Redesigning an antibody interface against a DUF4224 protein

The target is a DUF4224 domain-containing protein from Betaproteobacteria, possibly a single domain of it, with this sequence: MSSIRINKEELIELTGKQQTSAQVKWFKQHLNINIACDAKGPILNHAIYSELLKKQYGLIPEAPNAVKRPQVILRN

The starting binder is an antibody Fv with a heavy chain (HC) and a light chain (LC): VH: EVQLVESGGGLVQPGGSLRLSCAASGFTFSLNTMHWVRQAPGKGLEWVAGILLYDGSSYYADSVKGRFTISADTSKNTAYLQMNSLRAEDTAVYYCARDLLSEPGTFAYWGQGTLVTVSS VL: DIQMTQSPSSLSASVGDRVTITCRASQDVGFKLAWYQQKPGKAPKLLISWDNHLQSGVPSRFSGSGSGTDFTLTISSLQPEDFATYYCQQGRSFPFTFGQGTKVEIK

Folding the sequences together gives this model.
Amino acid sequence: MSSIRINKEELIELTGKQQTSAQVKWFKQHLNINIACDAKGPILNHAIYSELLKKQYGLIPEAPNAVKRPQVILRN
Amino acid sequence: EVQLVESGGGLVQPGGSLRLSCAASGFTFSLNTMHWVRQAPGKGLEWVAGILLYDGSSYYADSVKGRFTISADTSKNTAYLQMNSLRAEDTAVYYCARDLLSEPGTFAYWGQGTLVTVSS
Amino acid sequence: DIQMTQSPSSLSASVGDRVTITCRASQDVGFKLAWYQQKPGKAPKLLISWDNHLQSGVPSRFSGSGSGTDFTLTISSLQPEDFATYYCQQGRSFPFTFGQGTKVEIK
Repeated sequence: MSSIRINKEELIELTGKQQTSAQVKWFKQHLNINIACDAKGPILNHAIYSELLKKQYGLIPEAPNAVKRPQVILRN
Repeated sequence: EVQLVESGGGLVQPGGSLRLSCAASGFTFSLNTMHWVRQAPGKGLEWVAGILLYDGSSYYADSVKGRFTISADTSKNTAYLQMNSLRAEDTAVYYCARDLLSEPGTFAYWGQGTLVTVSS
Repeated sequence: DIQMTQSPSSLSASVGDRVTITCRASQDVGFKLAWYQQKPGKAPKLLISWDNHLQSGVPSRFSGSGSGTDFTLTISSLQPEDFATYYCQQGRSFPFTFGQGTKVEIK
């Protein structure tokens, strides 16, 4: 099991925003997170994004399959 | 351009099974949730099932839980609905739908629908 | 589950009339409400997404208002092509639920 970083094209598709600052604002407004950035923009992997979606929907995980939890990358 | 095409509907007897397919194109499949929404003849819309494409987590309306299974094959950009133990009240047009990526649960893209008729 | 109740179930109006359709949620859904239009034999079409945002290509005579539990879809000047059934739908949580629909008939 691996967690791949959401790339630039995926971030644009996800947020609808081209600029990093607009993407950061989007994450705060829609997911209530202060996302950290590097030179490539917001730092978010697919596994963490899926967990944020589940929380937003009020969903309960179906099975105990969390052998390793992704590190939270919402820090600088 | 986002496109969704359903297939697999038809006539089936009560207690029977059908598998619906939804072929998708024009978006990053793994970021989305995909959904099935049905509409019985002359009736309103009912959400049936949803799947988070990244890890396969799936969710169901109480009316179908235990009988229907939603799944996806991300390599084929296709979602499926396996319908078992079908009942007359499952008769409906079944739509696959994709939500707006920025508004999970807002269905911006719909297929044409496929009719499932459950009748003796 | 969040129940969505639309009013009225059906209405008849003349071309040019102002039409309003209401939608009440059984729980606070914040701004997470969408409106759809469905014509016979066709899939639903998204008209208005969250926070009453009008979708691209939808005529400006359509507007949404409200938040929390009470929402309204307004057609400011009804046109012949607006004959359809309209649905509200909450997007706050599973299971996603629709109102029962409002059928709009043109006199």

Numbering runs sequentially along each chain. Binder residues carry HC or LC, and residues without a prefix belong to the target. Nothing here was tested in a lab, so all structures and binding effects are model predictions.

The starting design sits mainly on the target's helices. HC L31 rests against I6, E10, H46 and Y49, and HC L101 against E13 and L14. CDR-H2 runs along the stretch from H46 to L59, while HC D99, HC P104, LC F94 and LC F96 gather around Y57. Each trial edits the baseline, the best design so far, and is compared with it.

Trial 1 is HC D55->E + HC S58->T + LC F96->I. HC D55 forms a salt bridge with K54 but lies near the like-charged E51, HC S58 has no steady contact, and LC F96 packs on Y57. In this binder, the combination is predicted to reduce binding, so it is dropped. The variant has no reliable pose. A displaced carboxylate or the lost aromatic ring could be responsible.

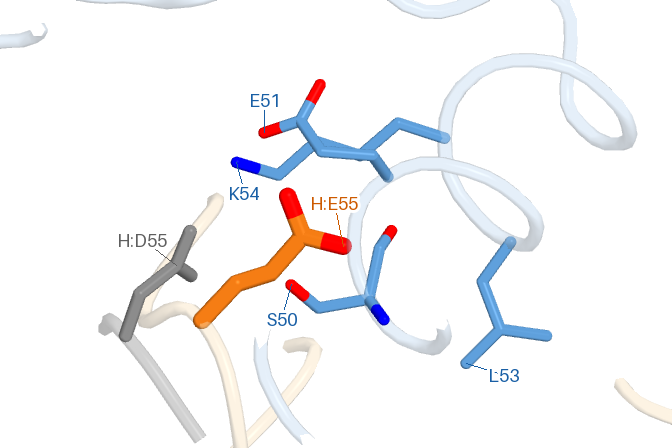
HC D55->E, laid onto the earlier pose near S50, E51, L53 and K54, with the old side chain gray, the new one orange and target residues blue. Each close-up shows one of several predicted models, with close polar atoms joined by dashes; the discussion ignores those that don't recur across predictions.

Trial 2 is HC S58->M + HC D99->V. Of the two, only HC D99 engages the target, through a hydrogen bond to Y57. Judged against the baseline, the pair confers no real change in predicted binding and is not kept. Neither new side chain holds a contact, but the backbones of HC P104 and LC F94 now bond to Y57, which may compensate.

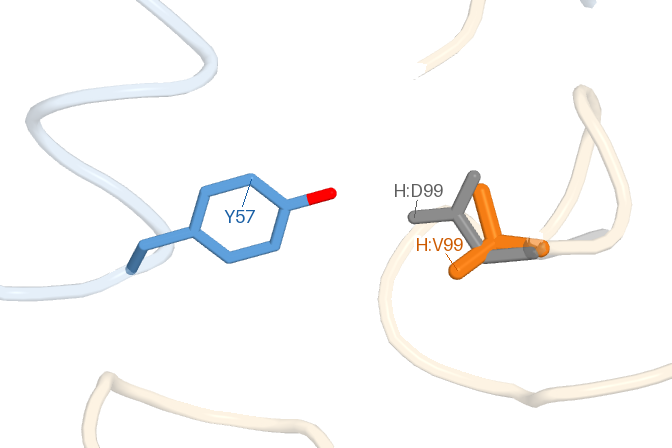
HC D99->V beside target Y57.

Trial 3 is HC S58->K + HC L101->K, changing the same non-contacting serine and the leucine that lies on E13 and L14. The pair neither helps nor hurts computed binding, and the baseline stays. HC K101 makes a salt bridge with E13 and still packs on L14, while HC K58 finds no partner. Packing lost elsewhere, on I6 and A47, may cancel the benefit of the bridge.

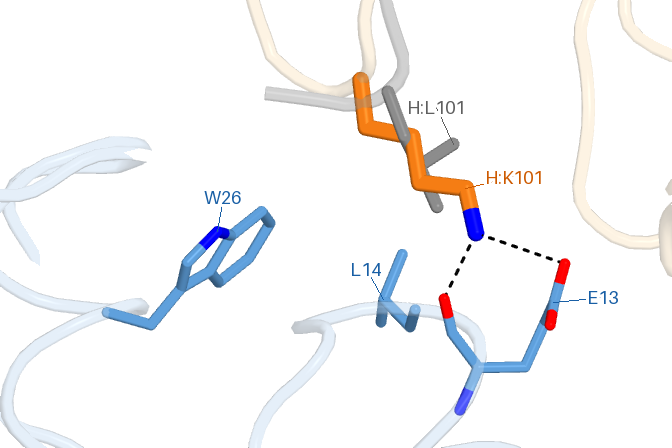
HC L101->K with E13, L14 and W26, the old binder laid onto the new pose.

Trial 4 is HC P104->I + LC F94->S. The proline packs on L53 and Y57, the phenylalanine on Y57 and L59. In this binder, the edits are not expected to alter binding appreciably, and they are set aside. The pose is uncertain, so the tie is weak evidence that either ring is dispensable.

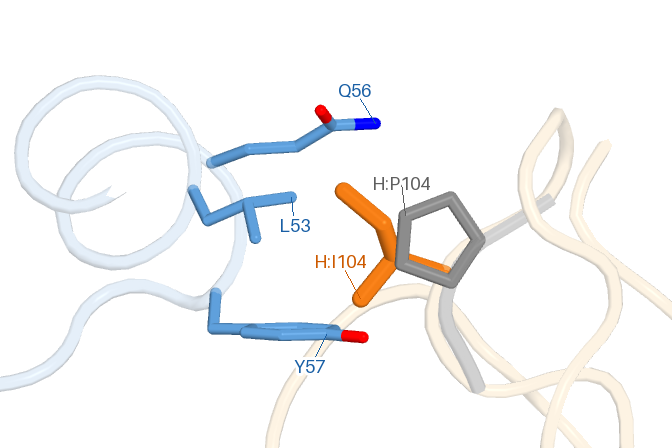
HC P104->I, laid onto the earlier pose near L53, Q56 and Y57.

Trial 5 is HC L31->I + HC L52->F + LC R92->K. HC L31 touches I6, E10, H46 and Y49, HC L52 touches S50 and K54, and LC R92 grazes Q56. Predicted binding stays about level with the baseline, which is retained. HC F52 spreads over L53, K54, Y57 and L59, but HC I31 keeps only E10 and H46, and LC K92 remains peripheral. This looks like packing gained in one place and given up in another.

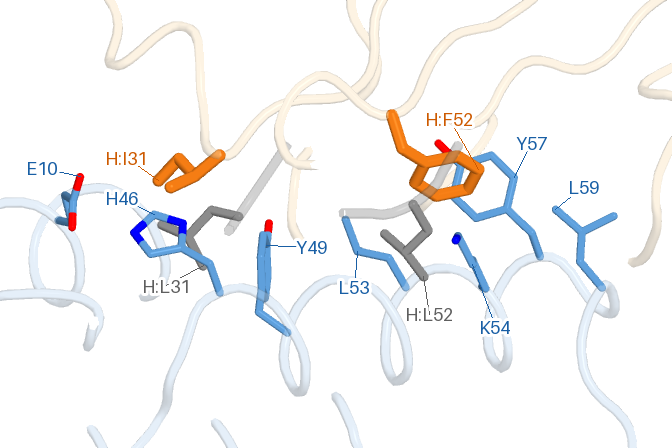
HC L31->I + HC L52->F among E10, H46, Y49, L53, K54, Y57 and L59.

Trial 6 is HC T28->Q + HC D55->N. The threonine only brushes E10, and the aspartate pairs with K54. The edits hurt modelled binding and are discarded. No dependable pose emerges, but a neutral amide cannot form a salt bridge. Together with trial 1, this suggests that the site prefers aspartate's charge and short reach, although neither trial changes it alone.

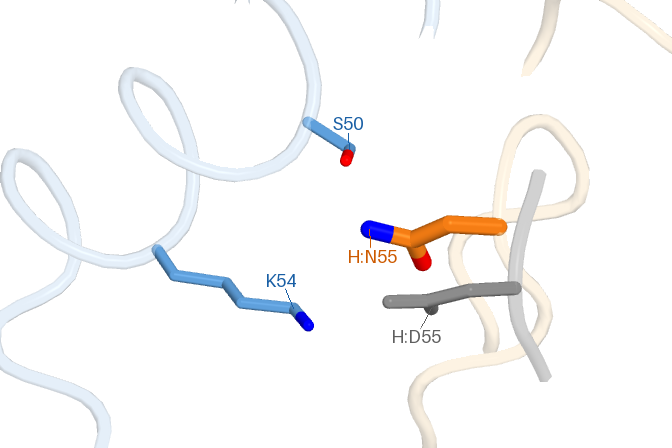
HC D55->N, laid onto the earlier pose near S50 and K54.

Trial 7 is HC L31->D + HC G105->K. The leucine covers the patch around I6 and Y49, and the glycine just reaches Y57. In this binder, the two charges leave predicted binding essentially unaltered and are not adopted. An acid near E10 might seem unfavorable, but the pose is too doubtful to explain the tie.

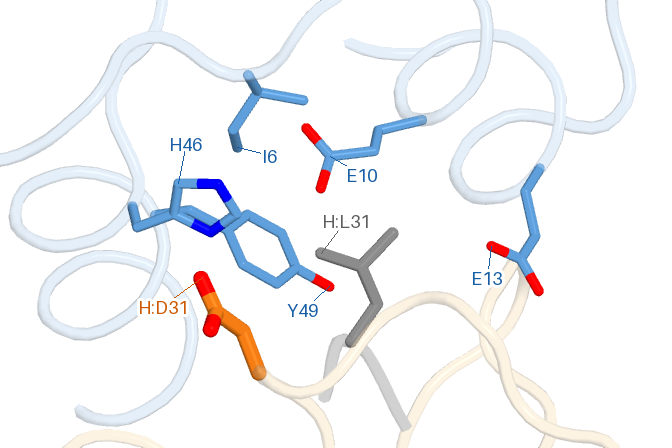
HC L31->D with I6, E10, E13, H46 and Y49.

Trial 8 is HC L52->Y + LC R92->L + LC F96->L. The old residues pack on S50 and K54, skim Q56, and pack on Y57, respectively. Against the baseline, the set confers no clear change in computed binding and is left behind. Its placement is again unreliable. As in trial 5, an aromatic ring at HC 52 comes with no net gain.

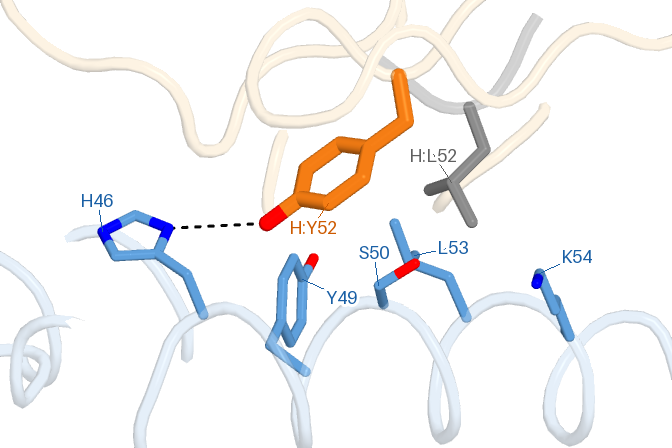
HC L52->Y with H46, Y49, S50, L53 and K54.

Trial 9 is HC L101->R + LC F31->Y. The leucine packs on E13 and L14, and the phenylalanine has no lasting contact. The pair helps predicted binding and becomes the baseline. HC R101 keeps the packing, forms a salt bridge with E13 and hydrogen-bonds to its backbone, while LC Y31 stays clear of the target. The pose shifts, bringing HC L52 onto Y57 and HC S102 onto H30. The lysine of trial 3 made the bridge without the backbone bond, so arginine's broader hydrogen-bonding head may matter, though the partner edits differ too.

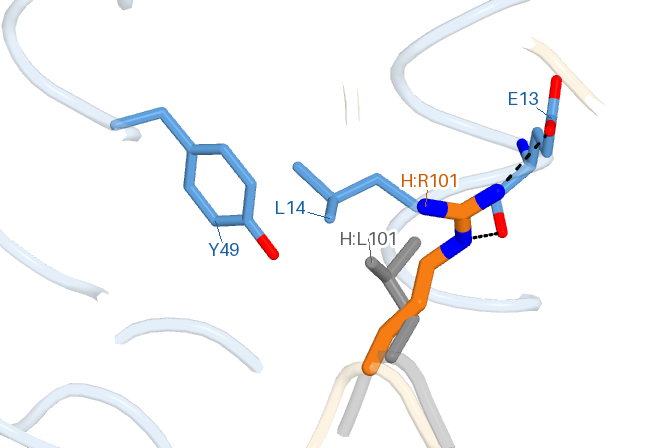
HC L101->R with E13, L14 and Y49, the old binder laid onto the new pose.

Trial 10 is HC S30->K + HC Y54->V + HC D99->E. HC S30 grazes H46, HC Y54 lies on M1, H46, A47 and S50, and HC D99 hydrogen-bonds to Y57. In this binder, the combination greatly boosts predicted binding and is carried forward. HC K30 forms a salt bridge with E10. HC V54 packs on H46, Y49 and S50 and bonds to H46 through its backbone, and HC E99 both bonds to and packs on Y57. In the shifted pose, HC D55 gains a hydrogen bond to S50 and LC Y31 reaches R69. The smaller valine may let CDR-H2 settle against the helix, but the credit cannot be divided among the edits.

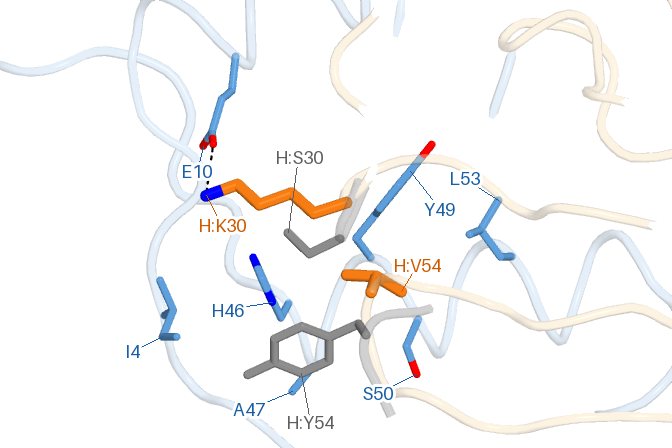
HC Y54->V + HC S30->K among I4, E10, H46, A47, Y49, S50 and L53.

Trial 11 is HC E103->W + LC D51->I. The glutamate has no stable contact, whereas the aspartate forms a salt bridge with R69. Relative to the baseline, the pair confers diminished predicted binding and is dropped. HC W103 packs on H30, but LC I51 loses the target, and the bridge from HC R101 to E13 also disappears. The new packing probably fails to repay the lost charge pairs.

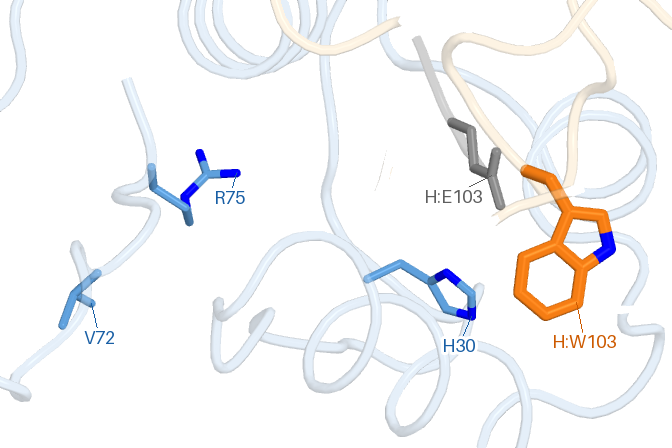
HC E103->W with H30, V72 and R75.

Trial 12 is HC V54->L + HC G105->I. The valine sits on H46, Y49 and S50, and the glycine lightly touches Y57. The edits badly hurt computed binding, so the baseline stands. HC I105 packs on Y57, but HC L54 loses S50 and the backbone bond to H46, and HC D55 also lets go of S50. Extra bulk at either site may prevent CDR-H2 from seating closely.

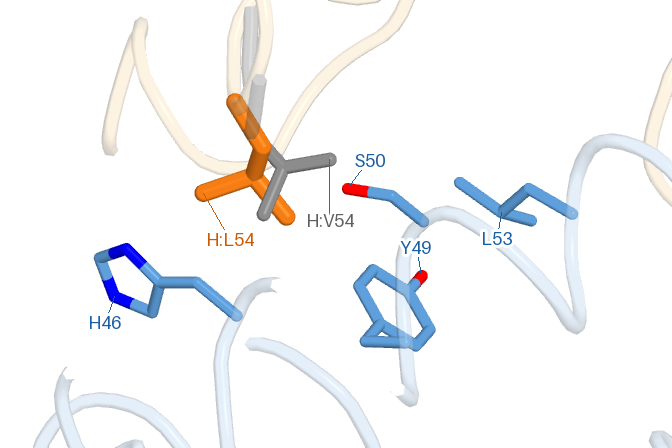
HC V54->L with H46, Y49, S50 and L53.

Trial 13 is LC Y31->H + LC F94->S. The tyrosine packs on R69 and P70. The phenylalanine packs on Y57 and L59 and shares a backbone hydrogen bond with Y57. In this binder, the pair is predicted to reduce binding sharply and is discarded. LC H31 loses contact, LC S94 keeps only the backbone bond, and the pose moves, breaking the salt bridges to E10 and R69. The large rings likely steady this pose. LC F94->S was also part of the tie in trial 4, so any cost it carries seems to depend on context.

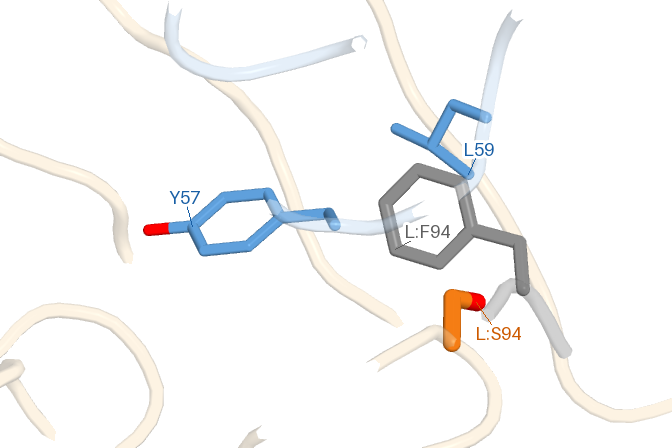
LC F94->S beside Y57 and L59.

Trial 14 is HC G105->L + LC Y31->N, replacing the glycine at the edge of Y57 and the tyrosine on R69 and P70. Compared with the baseline, the pair confers weaker predicted binding and is not kept. HC L105 packs on Q56 and Y57, but LC N31 holds no contact, and the bridges to E10, E13 and R69 are lost. As in trial 13, a smaller residue at LC 31 may release the target's loop, though crowding at HC 105 could contribute.

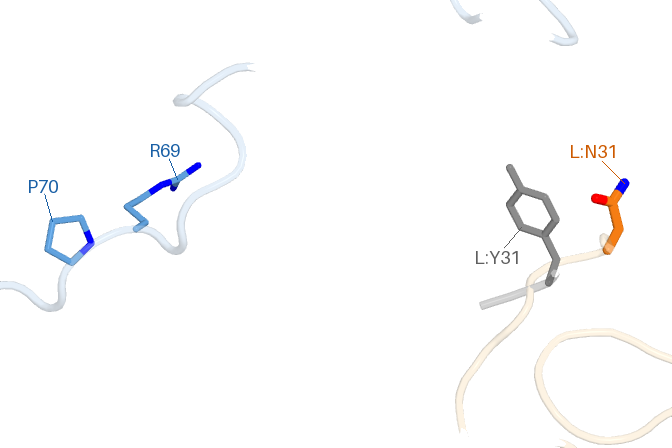
LC Y31->N beside R69 and P70.

Trial 15 is HC N32->D + HC G56->D, at positions with no steady target contact. The pair helps modelled binding greatly and becomes the baseline. Neither aspartate engages the target, and HC L31 merely loses its packing on E10, so contacts do not explain the gain. Longer-range attraction to this net-positive target, or a better-set loop shape, are possibilities.

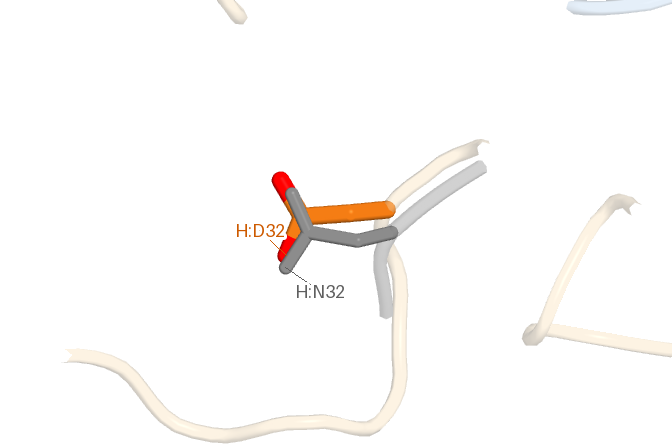
HC N32->D, with no target residue close enough to be drawn.

Trial 16 is HC Y59->Q + HC P104->S + LC F94->L. HC Y59 packs on L59, HC P104 on the target's L31 and Q56, and LC F94 on Y57 and L59. In this binder, the combination strongly reduces predicted binding and is dropped. HC Q59 and LC L94 keep their partners, and HC S104 trades packing for a hydrogen bond to Q56. Farther away, HC F29 moves onto E10, E13 and L14, while HC T28 loses its bonds to E13 and HC K30 its bridge to E10. Removing the rigid rings may change how the whole binder sits.

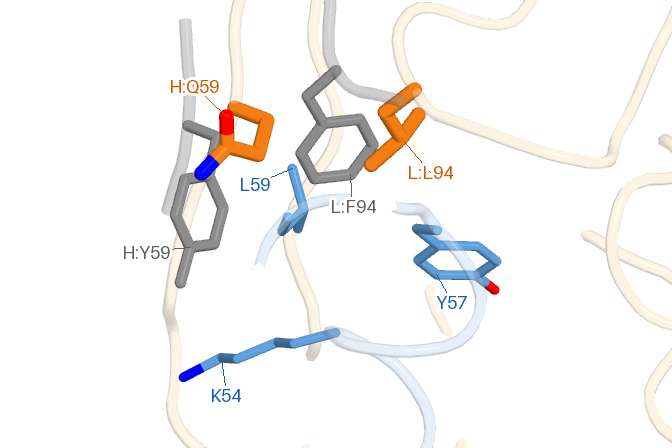
LC F94->L + HC Y59->Q with K54, Y57 and L59.

The best design is the one from trial 15, carrying HC S30->K + HC N32->D + HC Y54->V + HC G56->D + HC D99->E + HC L101->R + LC F31->Y. It is predicted to bind far better than the start, with a confidently modelled interface. Its sequence is: VH: EVQLVESGGGLVQPGGSLRLSCAASGFTFKLDTMHWVRQAPGKGLEWVAGILLVDDSSYYADSVKGRFTISADTSKNTAYLQMNSLRAEDTAVYYCARELRSEPGTFAYWGQGTLVTVSS VL: DIQMTQSPSSLSASVGDRVTITCRASQDVGYKLAWYQQKPGKAPKLLISWDNHLQSGVPSRFSGSGSGTDFTLTISSLQPEDFATYYCQQGRSFPFTFGQGTKVEIK

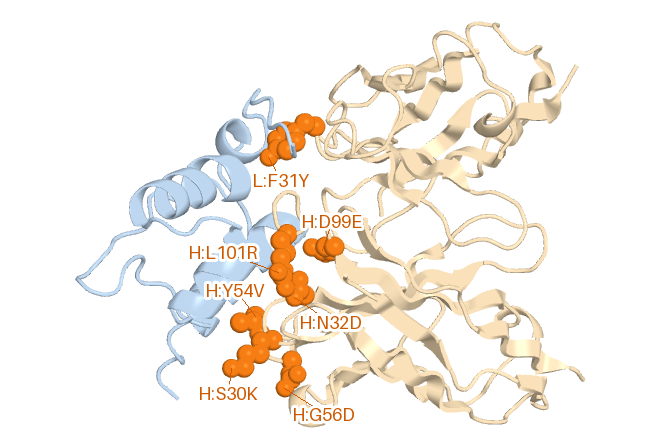
The whole final complex, with the target pale blue, the binder pale orange and side chains that differ from the start as orange spheres.

For this target, the predictions favor positive side chains facing the acidic helix: lysine at HC 30 for E10, and arginine at HC 101 for E13 and L14, with HC T28 adding hydrogen bonds to E13. Along the helix from H46 to K54, they favor a compact valine at HC 54 and an aspartate at HC 55 that reaches S50 and K54. Y57 is the hub, hydrogen-bonded by HC T33, HC E99 and the backbone of LC F94, and enclosed by HC L52, LC F94 and LC F96. Rings suit the edges, with HC Y59 on L59, HC P104 on Q56 and LC Y31 on the target's tail, finally at V67 and K68. Aspartates at HC 32 and HC 56 are favored as a pair, without direct contact.

The predictions argue against enlarging HC V54, adding hydrophobic bulk at HC G105, shrinking LC Y31, replacing HC D55, or trading salt bridges for isolated packing. Because every trial combines edits, these preferences remain inferences about individual positions.